The binder covers a mostly helical surface of a DUF6869 domain-containing protein from Stenotrophomonas, where hydrophobic side chains lie among polar and acidic ones.

Target sequence: MEFLDRHALASAWVALQSATDGSALQSDSQWSAIQLNMMCIEDPEQAWGSVVEIFELSSDPWVLENLGAGPVETLLGLHGQFALNAIESYMSEKKAFLVVLTHVWRDALSPEVAQGLTSLTKRR

Starting binder, a 116-residue nanobody (VHH): EVQLVESGGGLVQPGRSLTLSCAASGFAVSGYIMGWYRQAPGKQRELVAAIQGRGTLYADSVKGRFTISRDNAKNSIYLQMNSLRPEDTALYYCAAYILIGGAKYWGQGTQVTVSS

Predicted starting complex, target first:
Amino acid sequence: MEFLDRHALASAWVALQSATDGSALQSDSQWSAIQLNMMCIEDPEQAWGSVVEIFELSSDPWVLENLGAGPVETLLGLHGQFALNAIESYMSEKKAFLVVLTHVWRDALSPEVAQGLTSLTKRR
Amino acid sequence: EVQLVESGGGLVQPGRSLTLSCAASGFAVSGYIMGWYRQAPGKQRELVAAIQGRGTLYADSVKGRFTISRDNAKNSIYLQMNSLRPEDTALYYCAAYILIGGAKYWGQGTQVTVSS
Repeated sequence: MEFLDRHALASAWVALQSATDGSALQSDSQWSAIQLNMMCIEDPEQAWGSVVEIFELSSDPWVLENLGAGPVETLLGLHGQFALNAIESYMSEKKAFLVVLTHVWRDALSPEVAQGLTSLTKRR
Repeated sequence: EVQLVESGGGLVQPGRSLTLSCAASGFAVSGYIMGWYRQAPGKQRELVAAIQGRGTLYADSVKGRFTISRDNAKNSIYLQMNSLRPEDTALYYCAAYILIGGAKYWGQGTQVTVSS
């Protein structure tokens, strides 16, 4: 499967979060949610790269909340150890990413992954 | 048991239309990403269209000609194929992506042949 350019995906995904229900912006941006979800399943490394791009594109609290409760939670649920390792590596340089993790629903995760996430969010 | 059953394939002349159907069982199509893929002889399987919620995604080669849709009451998805071309000839597969657990499921495919 060929995925669109990372910057185009991230920009459309950010725009989608503020789109009014039924609007042209929603219709024009909705593909980004589908593509990112498929990447979370098929290609977690590309999905993670897109998560990072989204985080670096927007400081909007609503975008960051949806990033955590959406694709970050999905990656932790589907590819838990990969996601934990990627998050740990990124946060060694970008501690602000912690805010995204506060929006992940731990009940959706395996006990091992939830514990790993808790360790990452403590005393950083 | 998760099951996907495609139907509606056949032999059609170029320029005509065809509708493919995919009936799902074992899960509700409304909660997942559903898609159509195709594989022509000697080629890799390629995405044709996908649907999740109100969102759709199309391959560039079919934009404006094909439409994916979902009927939650019949637990089915459809692919309306208009203005068919010989290069659309392929085995068409229904697919389901179940995000919880990471599972992908495929149907067995339905053949579409576009020839004069």

Residues are numbered sequentially along each chain, not by an antibody scheme. All structures and binding effects here are computed, and only experiments could confirm them. Each trial makes replacements in the running best, initially the starting binder, and is compared with it.

## Trial 1: L57V

With L57V in CDR2, predicted binding is weaker. Valine is still hydrophobic but has less reach than leucine. Neither the start nor this variant docks reliably, so no particular contact explains the loss.

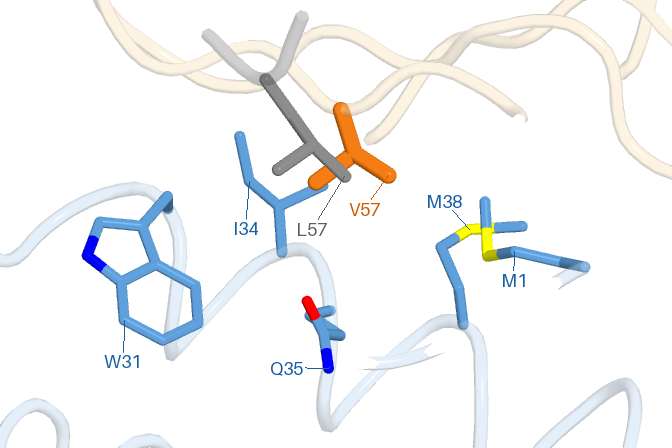
L57V is shown with target W31, I34 and Q35, with the old side chain gray, the new one orange and target residues blue. Only one of the repeated predictions is pictured each time, with dashes for its possible hydrogen bonds; the text counts only contacts that most of the models share.

## Trial 2: L99Y

L99Y in CDR3 comes out behind in the prediction. An aliphatic side chain becomes a larger aromatic one with a hydroxyl, but the binder's placement is too uncertain to say what either touches.

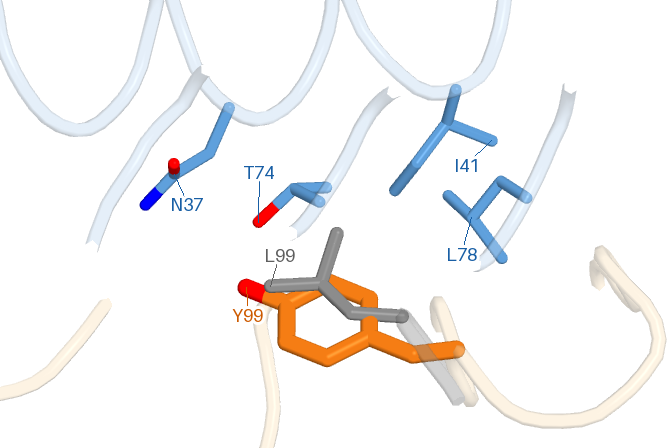
L99Y is shown with target N37, I41, T74 and L78.

## Trial 3: I51T, G55R, L57F

Together, I51T, G55R and L57F are predicted to destabilize the complex. They give CDR2 a hydroxyl, a positive charge and an aromatic ring. No dependable interface emerges, and their effects cannot be separated.

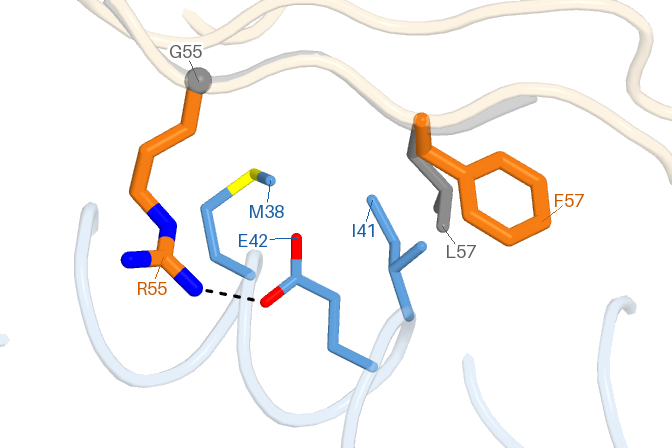
G55R and L57F appear with target M38, I41 and E42, the old binder laid onto the new pose.

## Trial 4: K104H

The predicted effect of K104H in CDR3 is negative. Histidine is shorter than lysine and mostly neutral. Losing a flexible positive side chain could matter against this acidic target, though neither model is firm enough to show a partner.

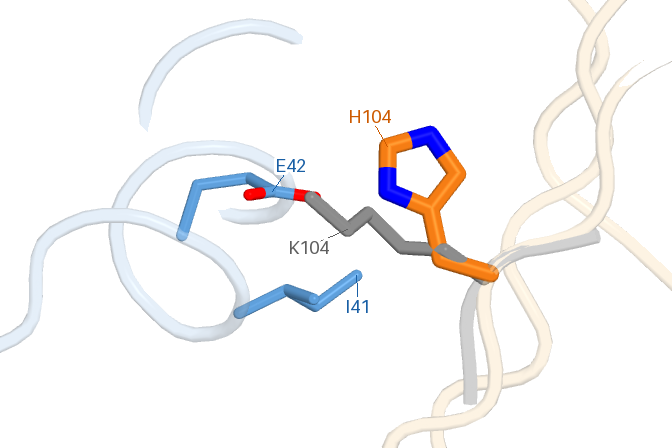
K104H is shown with target I41 and E42.

## Trial 5: Q52L

Q52L in CDR2 weakens predicted binding. Leucine lacks glutamine's hydrogen-bonding amide, which may be the cost, but the docking is unresolved with either residue.

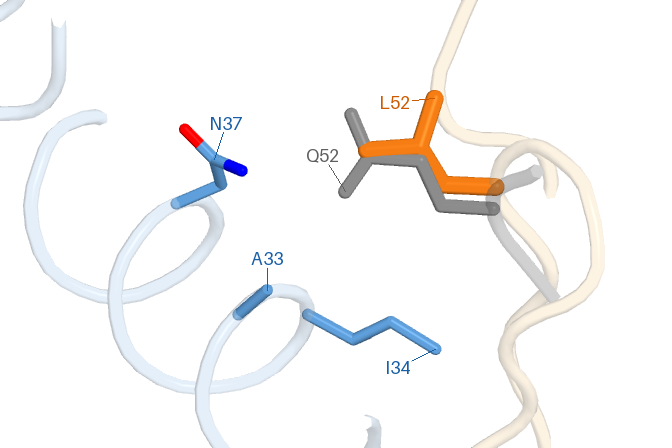
Q52L is shown with target A33, I34 and N37.

## Trial 6: I33Y

I33Y in CDR1 is predicted to destabilize the complex. A broad ring replaces a compact, branched side chain, with no trustworthy contacts to explain the result.

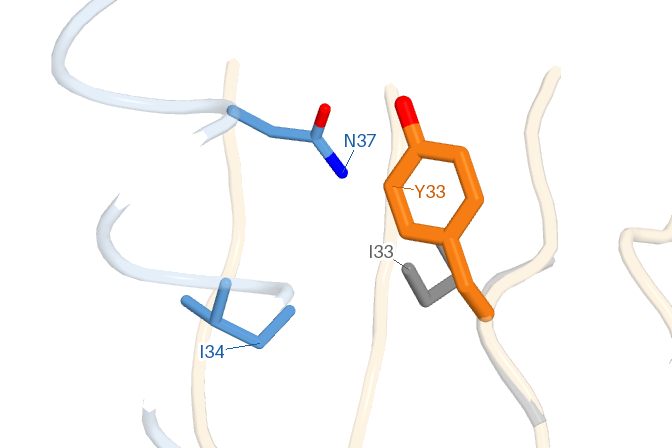
I33Y appears with target I34 and N37, the old binder laid onto the new pose.

## Trial 7: I33M, G55D, Y97I

The combination of I33M, G55D and Y97I comes out behind in the prediction. It alters all three CDRs without settling the binder on the target, so the cause is unclear. The start remains the running best.

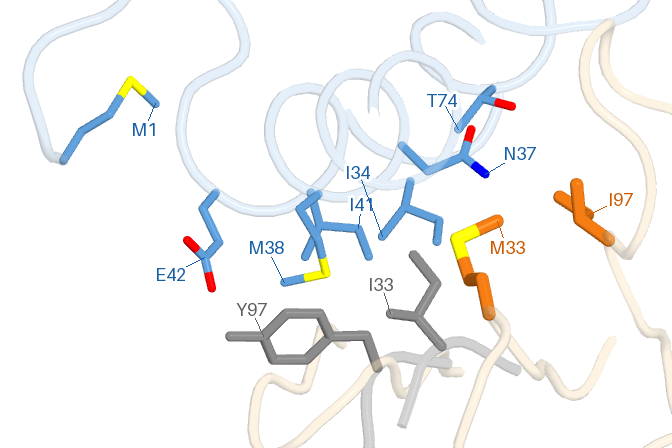
I33M and Y97I are shown with target N37, M38, I41 and E42.

## Trial 8: R54D

With R54D in CDR2, predicted binding is stronger, and this variant becomes the running best. The binder now takes a defined position on the helical surface, yet its D54 makes no lasting target contact. Reversing the charge may act indirectly, through loop shape or longer-range electrostatics.

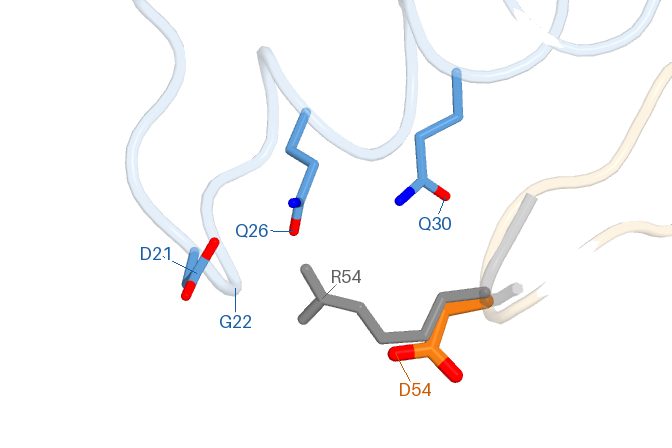
R54D is shown with target D21, G22, Q26 and Q30.

## Trial 9: I51V, L57I, L99M

I51V, L57I and L99M together have a strongly negative predicted effect. In the running best, L57 rests against target W31, I34 and Q35, L99 against target N37 and I41, and I51 grazes target I34. The variant loses that defined placement. All three replacements are hydrophobic, which suggests that shape matters at one or more of these sites.

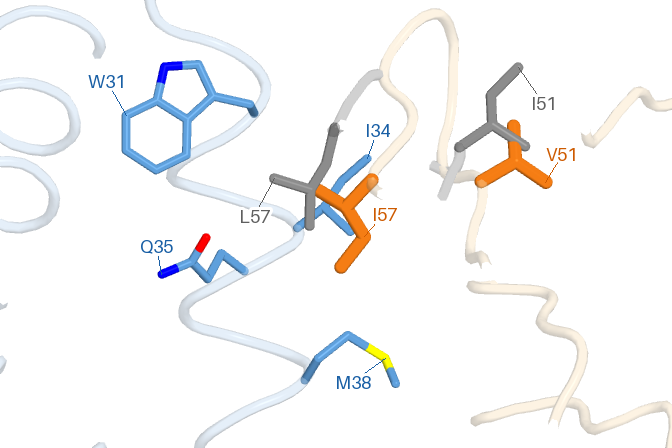
L57I and I51V are shown with target W31, I34, Q35 and M38.

## Trial 10: A50M, G55V, G101W

Predicted binding is much weaker with A50M, G55V and G101W. The small original residues make only glancing contacts: CDR2's A50 with target I34 and M38, its G55 with target Q30 and I34, and CDR3's G101 with target L78. The variant no longer docks reliably, perhaps because added bulk crowds the interface or distorts a loop.

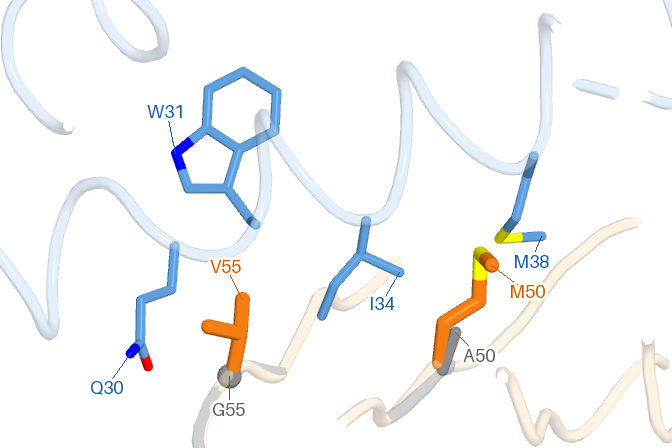
G55V and A50M, laid onto the earlier pose, appear with target Q30, W31, I34 and M38.

## Trial 11: I33M, D54S, T56R

The set I33M, D54S and T56R falls far behind in the prediction. Beforehand, binder I33 sits against target N37 and M38, and binder T56 brushes target W31 and I34. Afterward, the interface is uncertain. Altered CDR1 packing or a more positive CDR2 could be responsible.

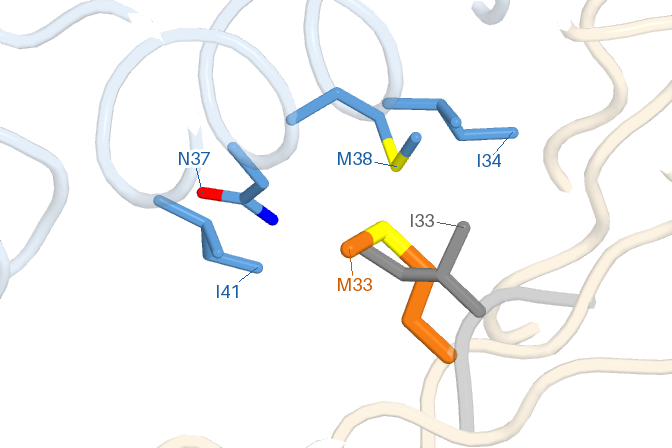
I33M is shown with target I34, N37, M38 and I41.

## Trial 12: Q52P

Q52P is predicted to destabilize the complex greatly. Binder Q52 lies against target I34 and hydrogen-bonds to target N37, whereas the variant has no clear binding position. Proline cannot supply that side-chain bond and also restricts the backbone. The missing amide could explain both this result and Q52L.

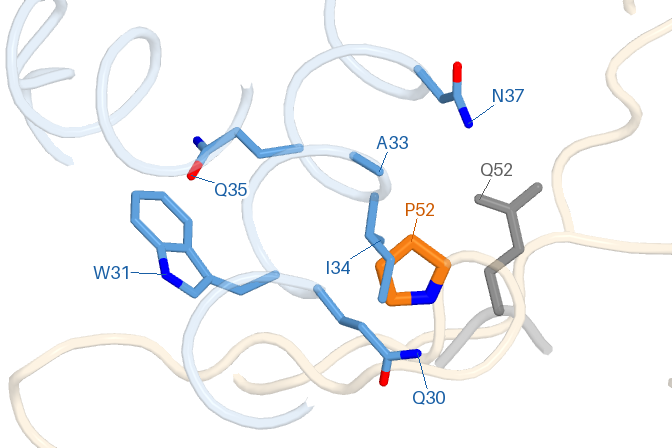
Q52P, laid onto the earlier pose, appears with target A33, I34 and N37.

## Trial 13: I98S

I98S in CDR3 makes predicted binding much stronger and joins R54D in the running best. Isoleucine and serine both only skim target I41, so direct contact does not explain the gain. A small polar residue may better suit the loop conformation that presents the neighboring Y97 and L99 to the target.

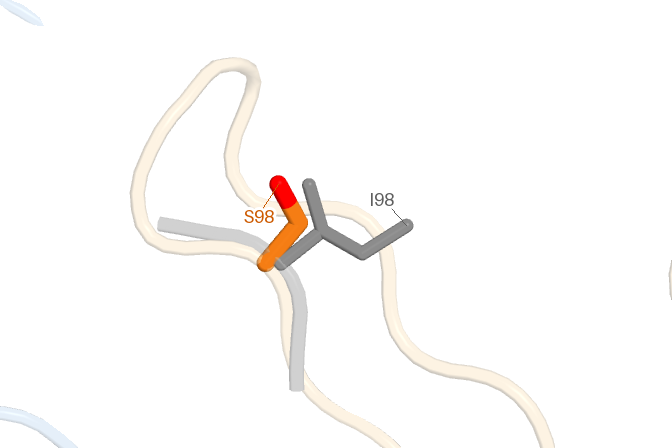
I98S is shown with no target residue close enough to be drawn.

## Trial 14: A50N

The predicted effect of A50N in CDR2 is strongly negative. The alanine methyl now nestles against target M38, and with asparagine the docking becomes unreliable. A larger, polar amide probably fits poorly against this nonpolar side chain.

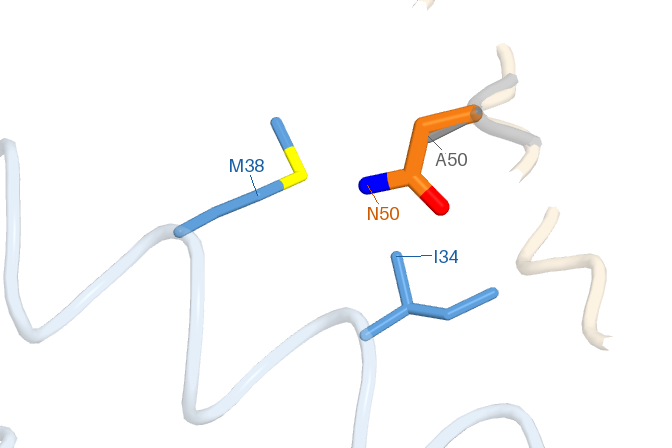
A50N, laid onto the earlier pose, appears with target I34 and M38.

## Trial 15: A28T, Y97L, G101T

A28T, Y97L and G101T together come out ahead in the prediction, and all are carried forward. In CDR3, L97 keeps tyrosine's packing against target M38, I41 and E42 but loses its hydrogen bond to E42, so that bond appears dispensable here. Binder T101 grazes target L78 as glycine does, and CDR1 position 28 has no persistent contact either way. No single replacement can be credited.

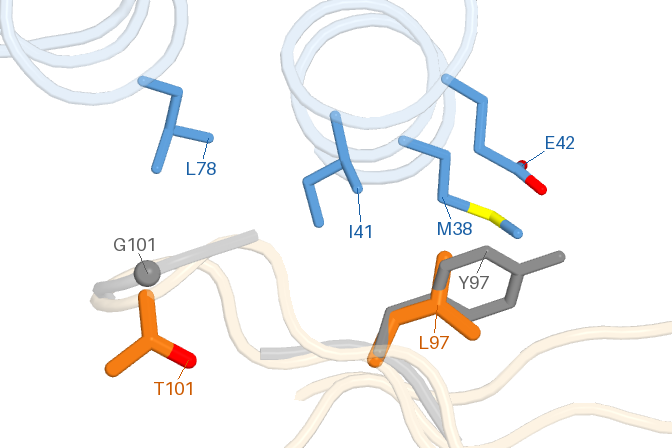
Y97L and G101T are shown with target M38, I41, E42 and L78.

## Trial 16: L57Y, T101H, K104T

With L57Y, T101H and K104T, predicted binding is far weaker. In the running best, L57 meets target M1, W31, I34 and Q35, T101 brushes target L78, and K104 lies against target E42. The variant cannot be placed with confidence. Tyrosine may not fit the leucine's space, or losing the positive charge beside E42 may be costly.

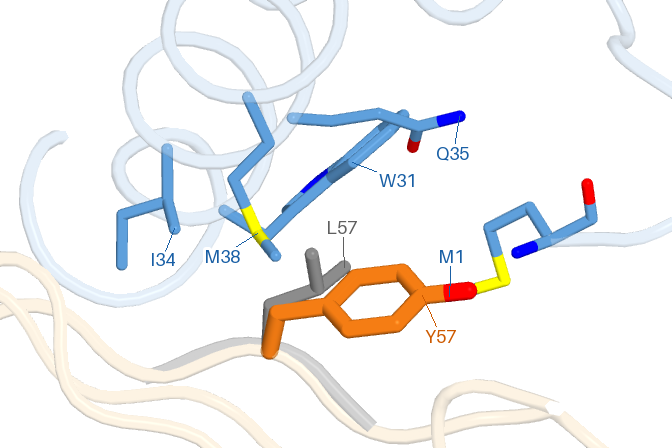
L57Y, laid onto the earlier pose, appears with target M1, W31, I34 and Q35.

## Trial 17: Q52T

Q52T comes out far behind in the prediction and is not kept. Glutamine's contacts with target I34 and N37 give way to an unresolved interface. Threonine can hydrogen-bond but is short and branched, suggesting that this position needs reach as well as polarity.

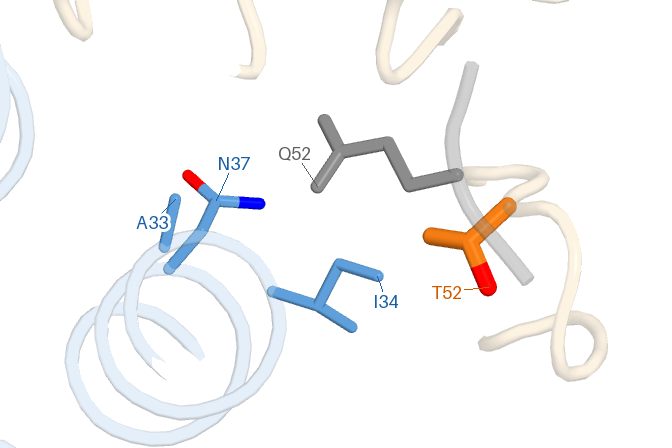
Q52T is shown with target A33, I34 and N37.

## The overall best

The highest-ranked variant is that of trial 15, which differs from the start by A28T, R54D, Y97L, I98S and G101T. Its predicted binding is much stronger than the start's, and its interface is modelled with confidence.

Final sequence: EVQLVESGGGLVQPGRSLTLSCAASGFTVSGYIMGWYRQAPGKQRELVAAIQGDGTLYADSVKGRFTISRDNAKNSIYLQMNSLRPEDTALYYCAALSLITGAKYWGQGTQVTVSS

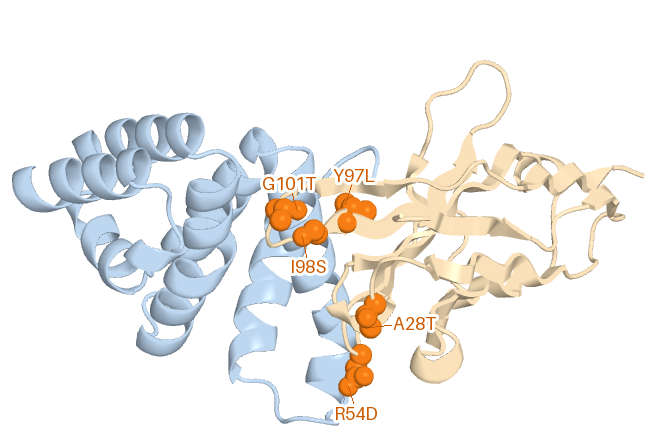
The whole final complex shows the target in pale blue, the binder in pale orange and side chains that differ from the start as orange spheres.

## What the target wants

The predictions favor aliphatic side chains fitted closely to the target's helical face. Binder L57 covers target M1, W31, I34 and Q35. Binder I33, framework L47, A50 and L97 gather around target M38, while binder L97 and L99 share target I41, with L99 also reaching target N37 and T74. Two longer polar residues complete the interface: binder Q52, hydrogen-bonded to target N37, and binder K104, beside target E42. Outside the main contacts, the predictions prefer aspartate to arginine at binder position 54 and, strongly, serine to isoleucine at 98.

Single replacements in the binder argue against tyrosine at 33 or 99, asparagine at 50, valine at 57, histidine at 104, and leucine, proline or threonine at 52. Aromatic rings at 57 and replacements of G55 also look unfavorable in the predictions, though that evidence comes only from combined changes.